Mutating a nanobody against a LysR family protein

The target is a regulatory helix-turn-helix LysR family protein from Hyphomicrobiales.

Target sequence: MLNSIDLRTLRAFVAVAREGNVTRAAEQLRITQQAVTLQLKRLARETGITLFRRVSTGLSLTQEGALLAARAEQVLAAFTAFDQTAGRLSSRARGTLRIGTIIDPGLNTLCVSVLLD

Starting nanobody, numbered sequentially along the chain: EVQLLESGGGEVQPGGSLRLSCAASGFTFSKYYMSWYRQAPGKQREWVSTILNGGNTVYAESVKGRFTISRDNAKNTLYLQMSSLRAEDTAVYYCAKSRTLNLKNPSKVDSWGQGTLVTVKP

Backbone model:
Amino acid sequence: MLNSIDLRTLRAFVAVAREGNVTRAAEQLRITQQAVTLQLKRLARETGITLFRRVSTGLSLTQEGALLAARAEQVLAAFTAFDQTAGRLSSRARGTLRIGTIIDPGLNTLCVSVLLD
Amino acid sequence: EVQLLESGGGEVQPGGSLRLSCAASGFTFSKYYMSWYRQAPGKQREWVSTILNGGNTVYAESVKGRFTISRDNAKNTLYLQMSSLRAEDTAVYYCAKSRTLNLKNPSKVDSWGQGTLVTVKP
Repeated sequence: MLNSIDLRTLRAFVAVAREGNVTRAAEQLRITQQAVTLQLKRLARETGITLFRRVSTGLSLTQEGALLAARAEQVLAAFTAFDQTAGRLSSRARGTLRIGTIIDPGLNTLCVSVLLD
Repeated sequence: EVQLLESGGGEVQPGGSLRLSCAASGFTFSKYYMSWYRQAPGKQREWVSTILNGGNTVYAESVKGRFTISRDNAKNTLYLQMSSLRAEDTAVYYCAKSRTLNLKNPSKVDSWGQGTLVTVKP
């Protein structure tokens, strides 16, 4: 059912849900409005759900759109946690440390240089 | 310090209306999702409605069509207009702020108000 949905799709969806405006969402994500619109159309097509309706103040979430947006935020948060864990483990395995957030020895990255300096 | 102060609760007959307010201070009001939750005696706190940063609104099915959430950023105030009230709407109503759309999970709320009681008498 959701074979073509990825994190880019979910990020676009959540940004539009939050901002209520495709232009502001595109600016926040640093992509084009066309790219945002493409991702929203893909999500609507893959789910068969109407996610937004246009109102006088911009875009409004449907009830189903709101439920999916909450789930999309959960997926994105879980991915962020995964990415942070992988980064910490990779930094330890390679001797890399983000001294501003975690105390580990032997790091050799741009992030370490900036934080240490 | 973050403060959320609810008001506007009271007693009302079935079919009546009330308007709840939540005066907010201590944070940049426009940068947060704002929500109403309610708790009936002996029940778990349940989500009622949320208004997002850009003005999108979402409602629990039980109140959709009867309740309207709104916000006034100039006054740092959240509102809940309640209409067609029923006995099952009797509860303490809480104002909440959050940074996430965890609509049914009160443990993800950043801050709570103290609540205002709404009683719908049979």

All structures and outcomes here come from computer prediction, not laboratory measurement.

1. In the starting binder, the first reference, CDR3 residues Arg99 and Thr100 graze the target's Arg18 and Glu73, respectively. If you try Arg99Glu + Thr100Lys, what predicted outcome for binding do you anticipate? Result: A predicted decline. The mutant cannot be placed reliably on the target, and such light original contacts do not explain why.

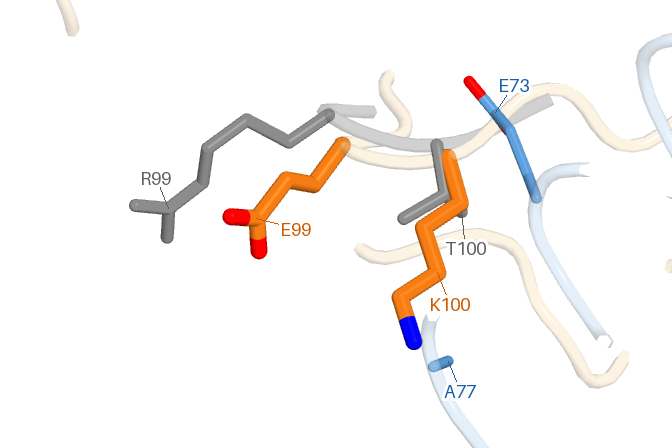
Arg99Glu + Thr100Lys with target Glu73 and Ala77, showing old side chains in gray, new ones in orange and target residues in blue. Only one of the repeated predictions is pictured each time, with dashes for its possible hydrogen bonds; the description keeps to bonds found in a majority of the models.

2. Binder Gly54, in CDR2, forms a backbone-to-backbone hydrogen bond with target Arg18, while binder Thr100 brushes target Glu73. Would Gly54Asn + Thr100Asn tighten or loosen the modelled grip? Result: Loosen it, in the prediction. No dependable binding arrangement emerges. Glycine allows backbone shapes that most residues resist, so replacing it may disturb that bond, though either mutation could be responsible.

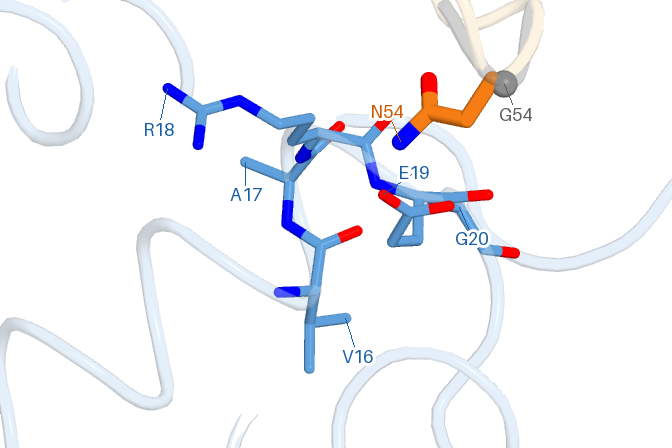
Gly54Asn, overlaid on the reference pose, with target Ala17, Arg18 and Glu19.

3. Binder Tyr33, in CDR1, lies against target Arg18 and hydrogen-bonds to it and Glu73; binder Leu103 rests on target Ala66. True or false: Tyr33Phe + Leu103Gln weakens predicted binding. Result: True, it is computed to be weaker. The mutant's placement is uncertain. Removing tyrosine's hydrogen-bonding hydroxyl and making a nonpolar contact polar are both plausible costs.

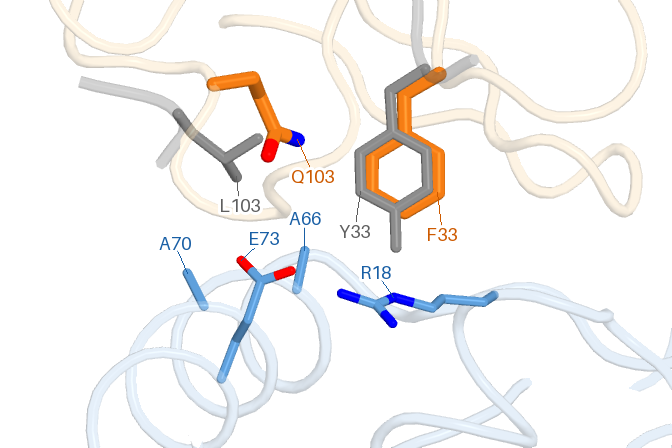
Tyr33Phe + Leu103Gln with target Arg18, Ala66 and Glu73.

4. Binder Asn53 leans on target Arg18. Binder Leu101, in CDR3, covers target Ala69 and Ala70, its backbone hydrogen-bonding to Glu73. What do you expect the prediction to show for Asn53Tyr + Leu101Trp? Result: A decline in computed binding. No trustworthy complex is found. One or both of these large rings may be hard to fit against the target's helices.

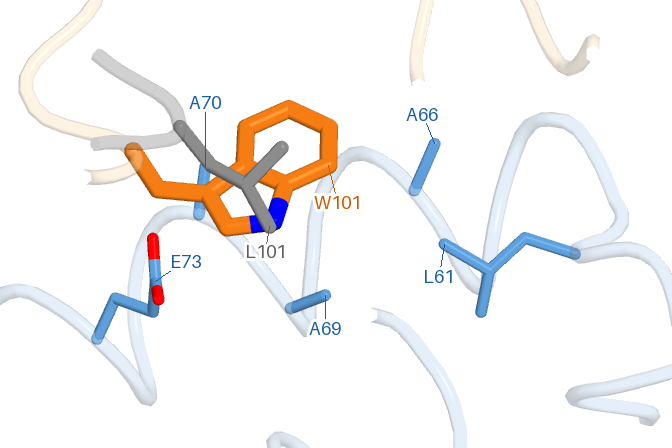
Leu101Trp with target Ala69, Ala70 and Glu73.

5. In CDR2, binder Asn53 contacts target Arg18. Binder Asn56 touches target Ser60 and Leu61 and hydrogen-bonds to the backbones of Ala17 and Leu61. Would Asn53Ser + Asn56Met tighten or loosen the predicted grip? Result: Tighten it, as modelled, and this mutant becomes the reference. Ser53 only grazes Arg18, but Met56 nestles among target Ala17, Phe52, Leu59, Ser60 and Leu61. Binder Thr57 gains hydrogen bonds to target Ser60, and framework Trp47 meets target Gln63. The largely nonpolar patch probably suits methionine better than asparagine, although the two mutations are not separated.

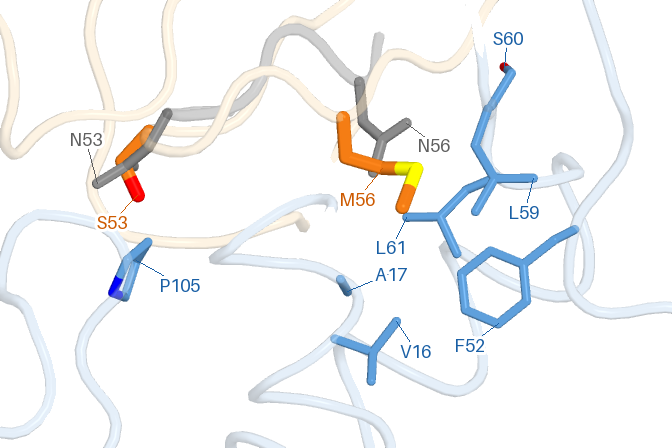
Asn53Ser + Asn56Met with target Ala17, Phe52, Leu59 and Leu61.

6. Binder Thr57 hydrogen-bonds to Ser60 and Leu61 on a target strand, and binder Arg99 now rests against target Asp104. True or false: Thr57Ile + Arg99Ser makes a weaker binder in the prediction. Result: True, predicted binding is far weaker. The binder finds no well-defined position. Losing threonine's hydroxyl may matter, as may losing a positive charge beside aspartate.

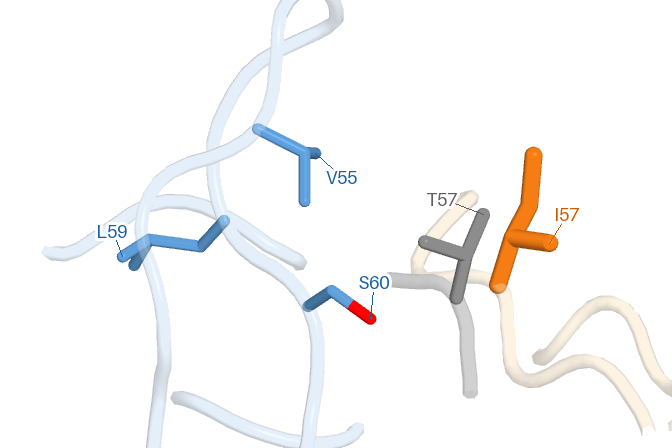
Thr57Ile with target Val55, Leu59 and Ser60.

7. Binder Lys31, in CDR1, touches target Leu107 and shares a backbone hydrogen bond with it; binder Asn102 skims target Gln74. What computed outcome do you anticipate for Lys31Tyr + Asn102Tyr? Result: A large decline in predicted binding. The complex is too uncertain to read. Added bulk in two loops could interfere, but the contacts single out no cause.

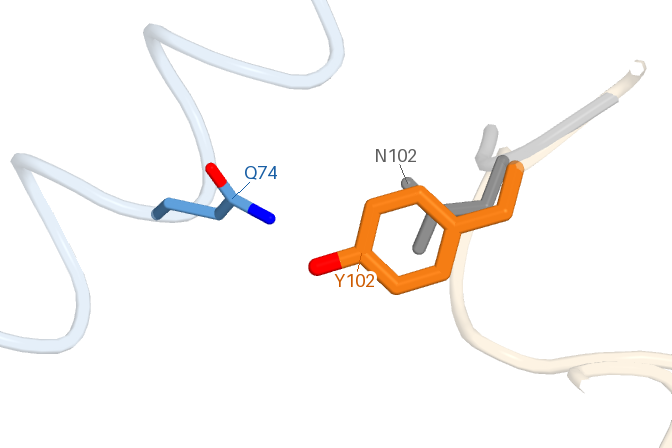
Asn102Tyr, overlaid on the reference pose, with target Gln74.

8. Binder Leu52, in CDR2, sits against target Ala17, while CDR3's Lys104 just reaches target Gln63. Would Leu52Met + Lys104Phe tighten or loosen the modelled hold? Result: Tighten it, by prediction, giving a new reference. Phe104 lies against target Gln63 and Leu67, and Met52 lightly touches target Ala17, Arg18 and Leu61. Binder Met56 adds target Val16, and binder Glu61 gains a backbone hydrogen bond to Gln63, though Tyr33 loses its Arg18 packing and Glu73 bond. A ring covering nonpolar Leu67 may outweigh those losses, but Met52 could also contribute.

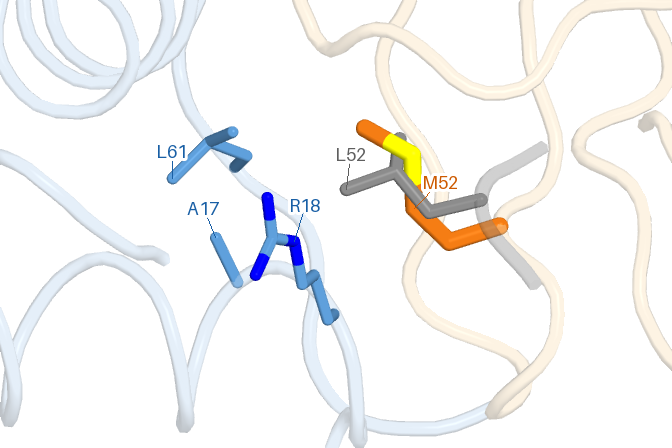
Leu52Met with target Ala17, Arg18 and Leu61.

9. Binder Met56 spans target Val16, Ala17, Gly20, Phe52 and Leu59 through Leu61; CDR3's Pro106 has no consistent target contact. True or false: Met56Val + Pro106Leu weakens predicted binding. Result: False, it is computed to be stronger, and both mutations enter the reference. Val56 keeps Ala17 and Leu59 through Leu61, while Leu106 makes no lasting contact. Binder Tyr33 recovers its lost interactions and Met52 settles on target Ala17, although binder Trp47 and Leu101 lose some packing. Compact, strand-favoring valine may seat CDR2 better, or Leu106 may act indirectly.

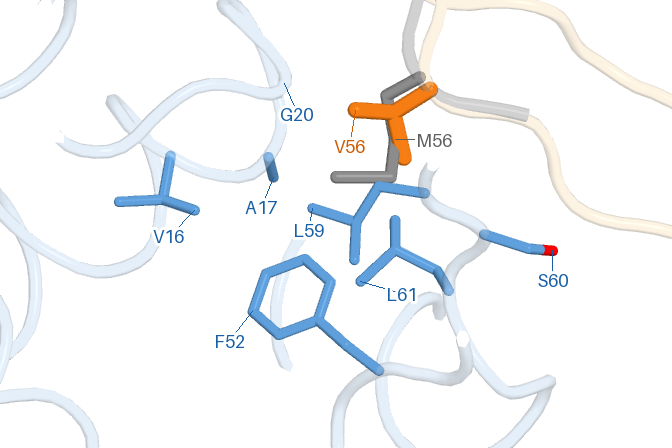
Met56Val with target Ala17, Phe52, Leu59 and Leu61.

10. Binder Tyr33 again lies on target Arg18 and hydrogen-bonds to Glu73, and binder Phe104 covers target Leu67. If you try Tyr33Arg + Phe104Gln, what prediction do you anticipate? Result: A steep decline in modelled binding. No credible docking appears. Arg33 may be repelled by Arg18, and polar glutamine is probably a poor partner for Leu67.

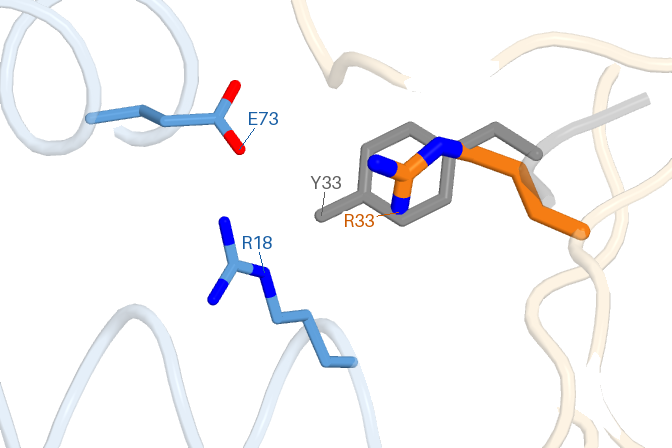
Tyr33Arg with target Arg18 and Glu73.

11. Binder Tyr33 engages target Arg18 and Glu73, while binder Val56 fits against target Ala17 and Leu59 through Leu61. Would Tyr33Glu + Val56Leu tighten or loosen the computed grip? Result: Loosen it greatly, in the prediction. The mutant's position is unresolved. Since position 56 accepts both methionine and valine, suspicion falls more on trading a ring for a negative charge near Glu73, though leucine's shape could also fit badly.

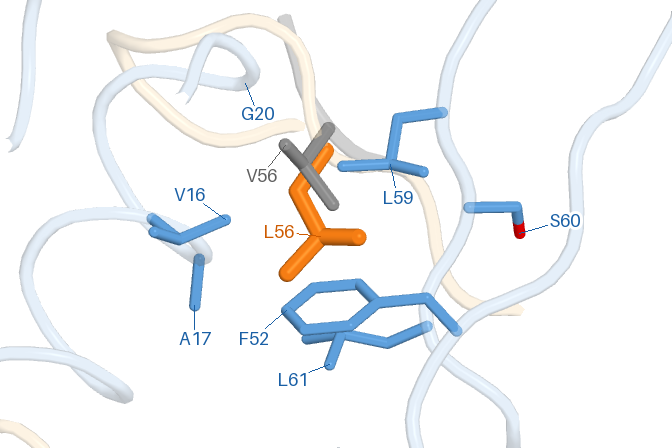
Val56Leu, overlaid on the reference pose, with target Ala17, Leu59 and Leu61.

12. In CDR2, binder Gly55 brushes target Arg18 and Leu59, and binder Val58 presses on target Leu61 and Ala66. True or false: Gly55Met + Val58Asn weakens modelled binding. Result: True, it is predicted to be much weaker. No reliable complex emerges. Asparagine likely suits that nonpolar surface poorly, and methionine may crowd the loop where glycine sat.

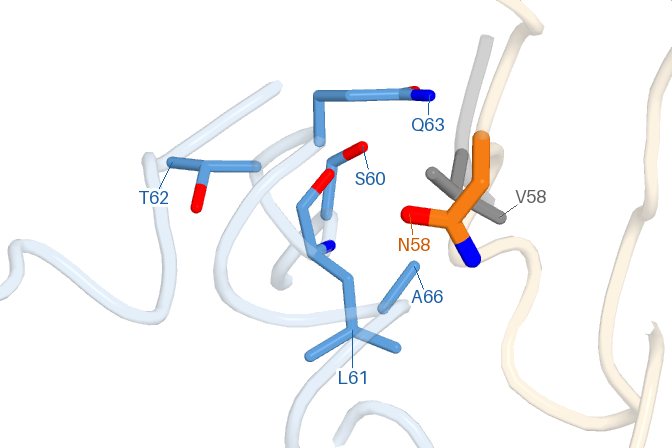
Val58Asn with target Leu61, Gln63 and Ala66.

13. Binder Ser53 makes only glancing contact with target Arg18. What computed outcome do you anticipate for Ser53Arg? Result: Essentially no change in predicted binding, so the reference keeps serine. Arg53 forms a salt bridge with target Glu19 but also approaches positively charged Arg18. Attraction and repulsion may roughly cancel.

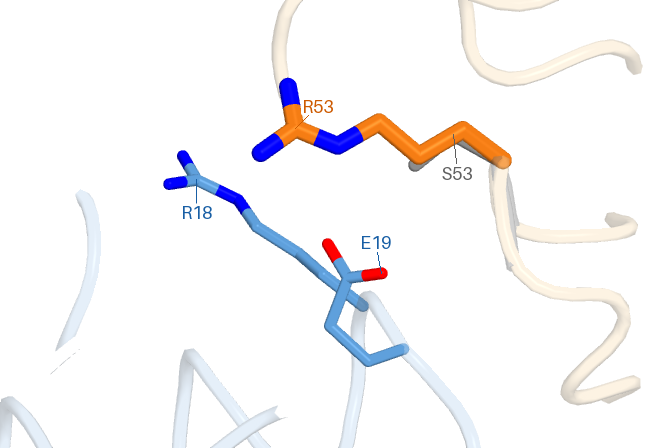
Ser53Arg with target Arg18 and Glu19.

14. Binder Gly54 shares a backbone hydrogen bond with target Arg18, and binder Phe104 rests on target Leu67. Would Gly54Ala + Phe104Tyr tighten or loosen the predicted hold? Result: Loosen it, as modelled. Ala54 touches target Glu19 instead of bonding to Arg18, and Tyr104 trades Leu67 for a hydrogen bond to target Gln63. Binder Tyr33 also loses its packing against Arg18. The new contacts seem not to repay those they replace.

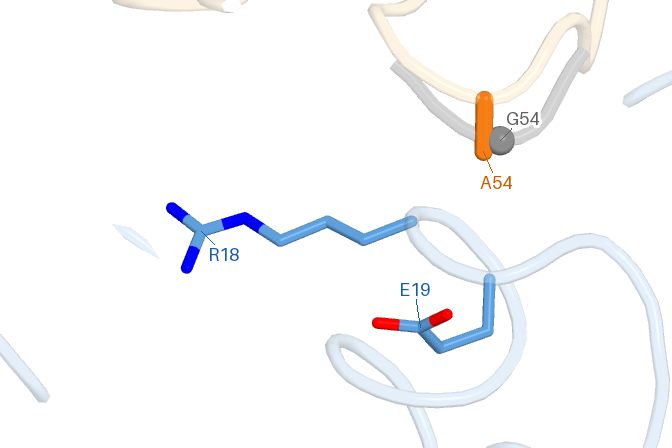
Gly54Ala with target Arg18 and Glu19.

15. Binder Met52 lies against target Ala17 and Arg18, and binder Phe104 against target Leu67. True or false: Met52Leu + Phe104Trp makes a weaker binder in the prediction. Result: True, computed binding is far weaker. The mutant cannot be positioned with any certainty. Leucine occupies position 52 in earlier references, so tryptophan's bulk is the likelier problem, though methionine may have become important.

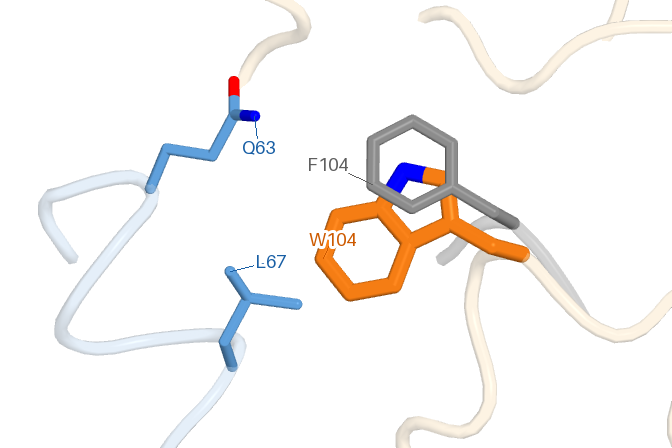
Phe104Trp, overlaid on the reference pose, with target Gln63 and Leu67.

16. Binder Gly54 bonds to target Arg18's backbone. Binder Thr57 pairs its backbone with target Leu59 and Leu61 and hydrogen-bonds to Ser60. What prediction do you anticipate for Gly54Val + Thr57Phe? Result: A decline in modelled binding. Val54 has no persistent target contact. Phe57 keeps the backbone pairing and touches the target's Val55, Thr57 and Ser60, but the Ser60 bonds disappear. Binder Met52 and Val56 both slip off target Ala17. New hydrogen bonds from binder Ser53 and Gly55 apparently cannot compensate.

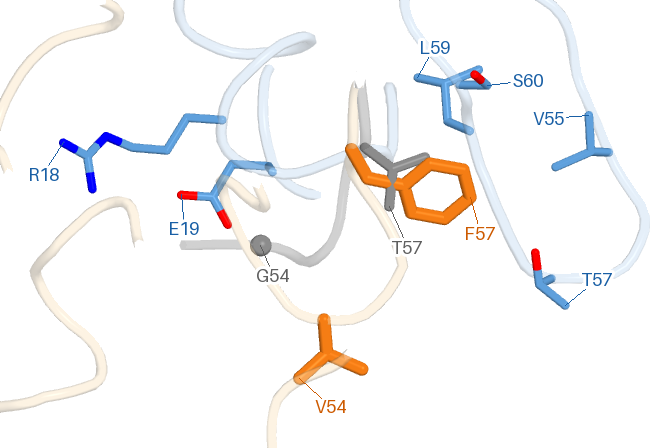
Gly54Val + Thr57Phe with the target's Arg18, Val55, Thr57 and Ser60.

17. Binder Thr57 hydrogen-bonds along target Leu59 through Leu61, whereas CDR3's Lys108 has no regular target partner. Would Thr57Val + Lys108Leu tighten or loosen the modelled grip? Result: Loosen it, by prediction. Val57 keeps backbone bonds to Ser60 and Leu61 but loses the Leu59 bond and the side-chain bond to Ser60; Leu108 remains unengaged. Valine resembles threonine with a methyl replacing the hydroxyl, which suggests that the hydroxyl matters, although an indirect effect of Leu108 is possible.

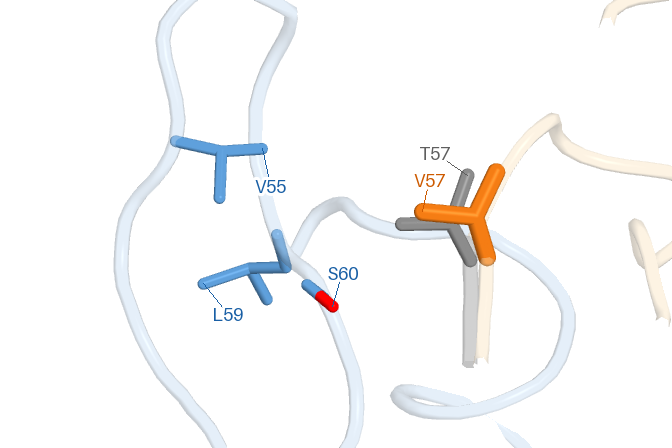
Thr57Val with target Val55, Leu59 and Ser60.

18. Binder Leu101 now touches target Ala66 and Ala70, its backbone hydrogen-bonding to Glu73. True or false: Leu101Phe weakens predicted binding. Result: False, it is computed to be stronger, and this mutant becomes the reference. Phe101 keeps the backbone bond and contacts target Val14, Ala17, Arg18, Leu61, Ala69, Ala70 and Glu73. Binder Thr100 gains a hydrogen bond to Glu73 as Tyr33 loses its own; Trp47 returns to target Gln63, while binder Met52 and Val58 shed some packing. This lone mutation earns the credit, probably because its ring fills the space between two target helices more fully than leucine. The larger tryptophan in mutant 4 may have overfilled it.

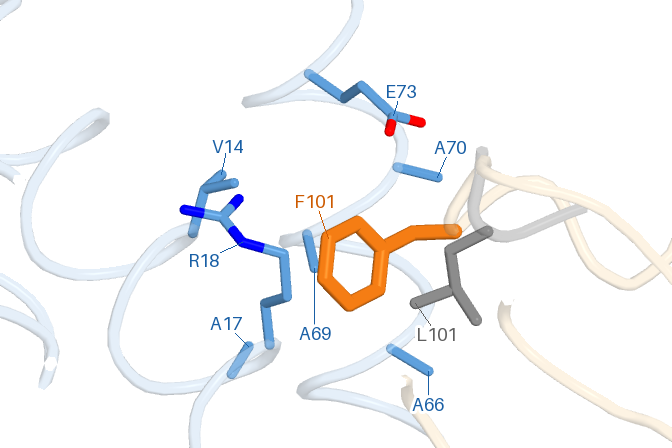
Leu101Phe with target Val14, Ala17, Arg18, Ala69, Ala70 and Glu73.

19. Binder Thr57 holds target Leu59 through Leu61 by hydrogen bonds, and binder Asn102 skims target Ala70, Glu73 and Gln74. If you try Thr57Asn + Asn102Arg, what computed outcome do you anticipate? Result: A large decline in predicted binding. The binding arrangement is left in doubt. Asparagine is polar but favors strands less than threonine, which may disrupt the pairing; a long arginine could also be hard to accommodate.

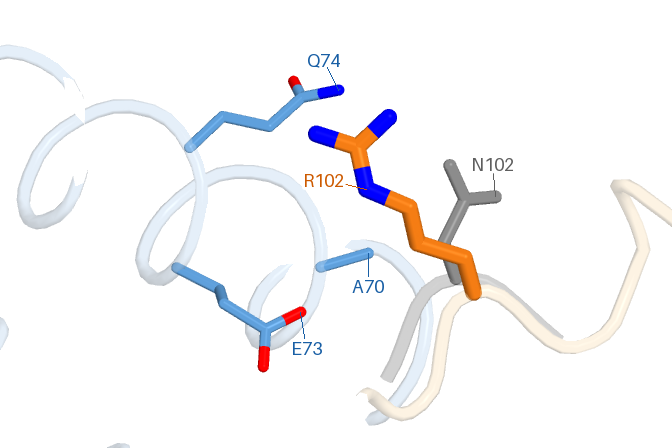
Asn102Arg, overlaid on the reference pose, with target Ala70, Glu73 and Gln74.

The best design overall is mutant 18, carrying Leu52Met + Asn53Ser + Asn56Val + Leu101Phe + Lys104Phe + Pro106Leu. It is predicted to bind far better than the starting nanobody, with moderate confidence in the modelled interface.

Final sequence: EVQLLESGGGEVQPGGSLRLSCAASGFTFSKYYMSWYRQAPGKQREWVSTIMSGGVTVYAESVKGRFTISRDNAKNTLYLQMSSLRAEDTAVYYCAKSRTFNLFNLSKVDSWGQGTLVTVKP

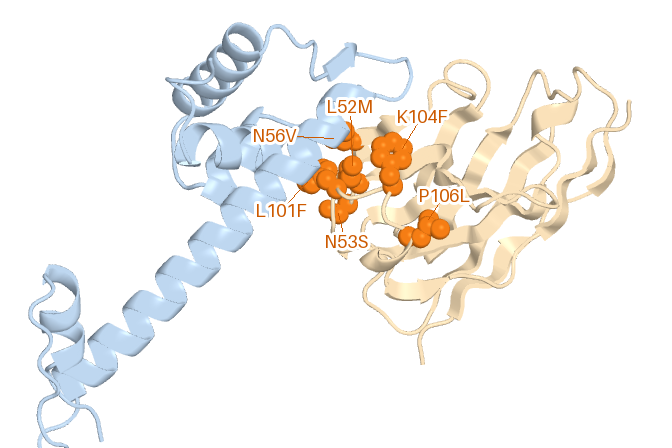
The whole final complex, with the target pale blue, the binder pale orange and side chains that differ from the start as orange spheres.

Against this target, the predictions favor nonpolar packing around a hydrogen-bonded strand. The clearest preference is phenylalanine at binder position 101, between the target helices bearing Ala17 and Ala70. Paired mutations support, less directly, a nonpolar residue such as valine at 56, valine at 58 against target Leu61, and phenylalanine at 104 over target Leu67. They also favor keeping binder Thr57 for its strand pairing and its hydroxyl bond to target Ser60, Gly54 for its backbone bond to target Arg18, and Tyr33 and Met52 against that same arginine. Binder position 53 accepts serine or arginine about equally.

The predictions disfavor mutants that replace binder Tyr33, Gly54 or Thr57, put polar side chains at 58 or 104, or enlarge 101 or 104 to tryptophan. Each of those warnings comes from double mutants, so the accompanying mutation may share the blame.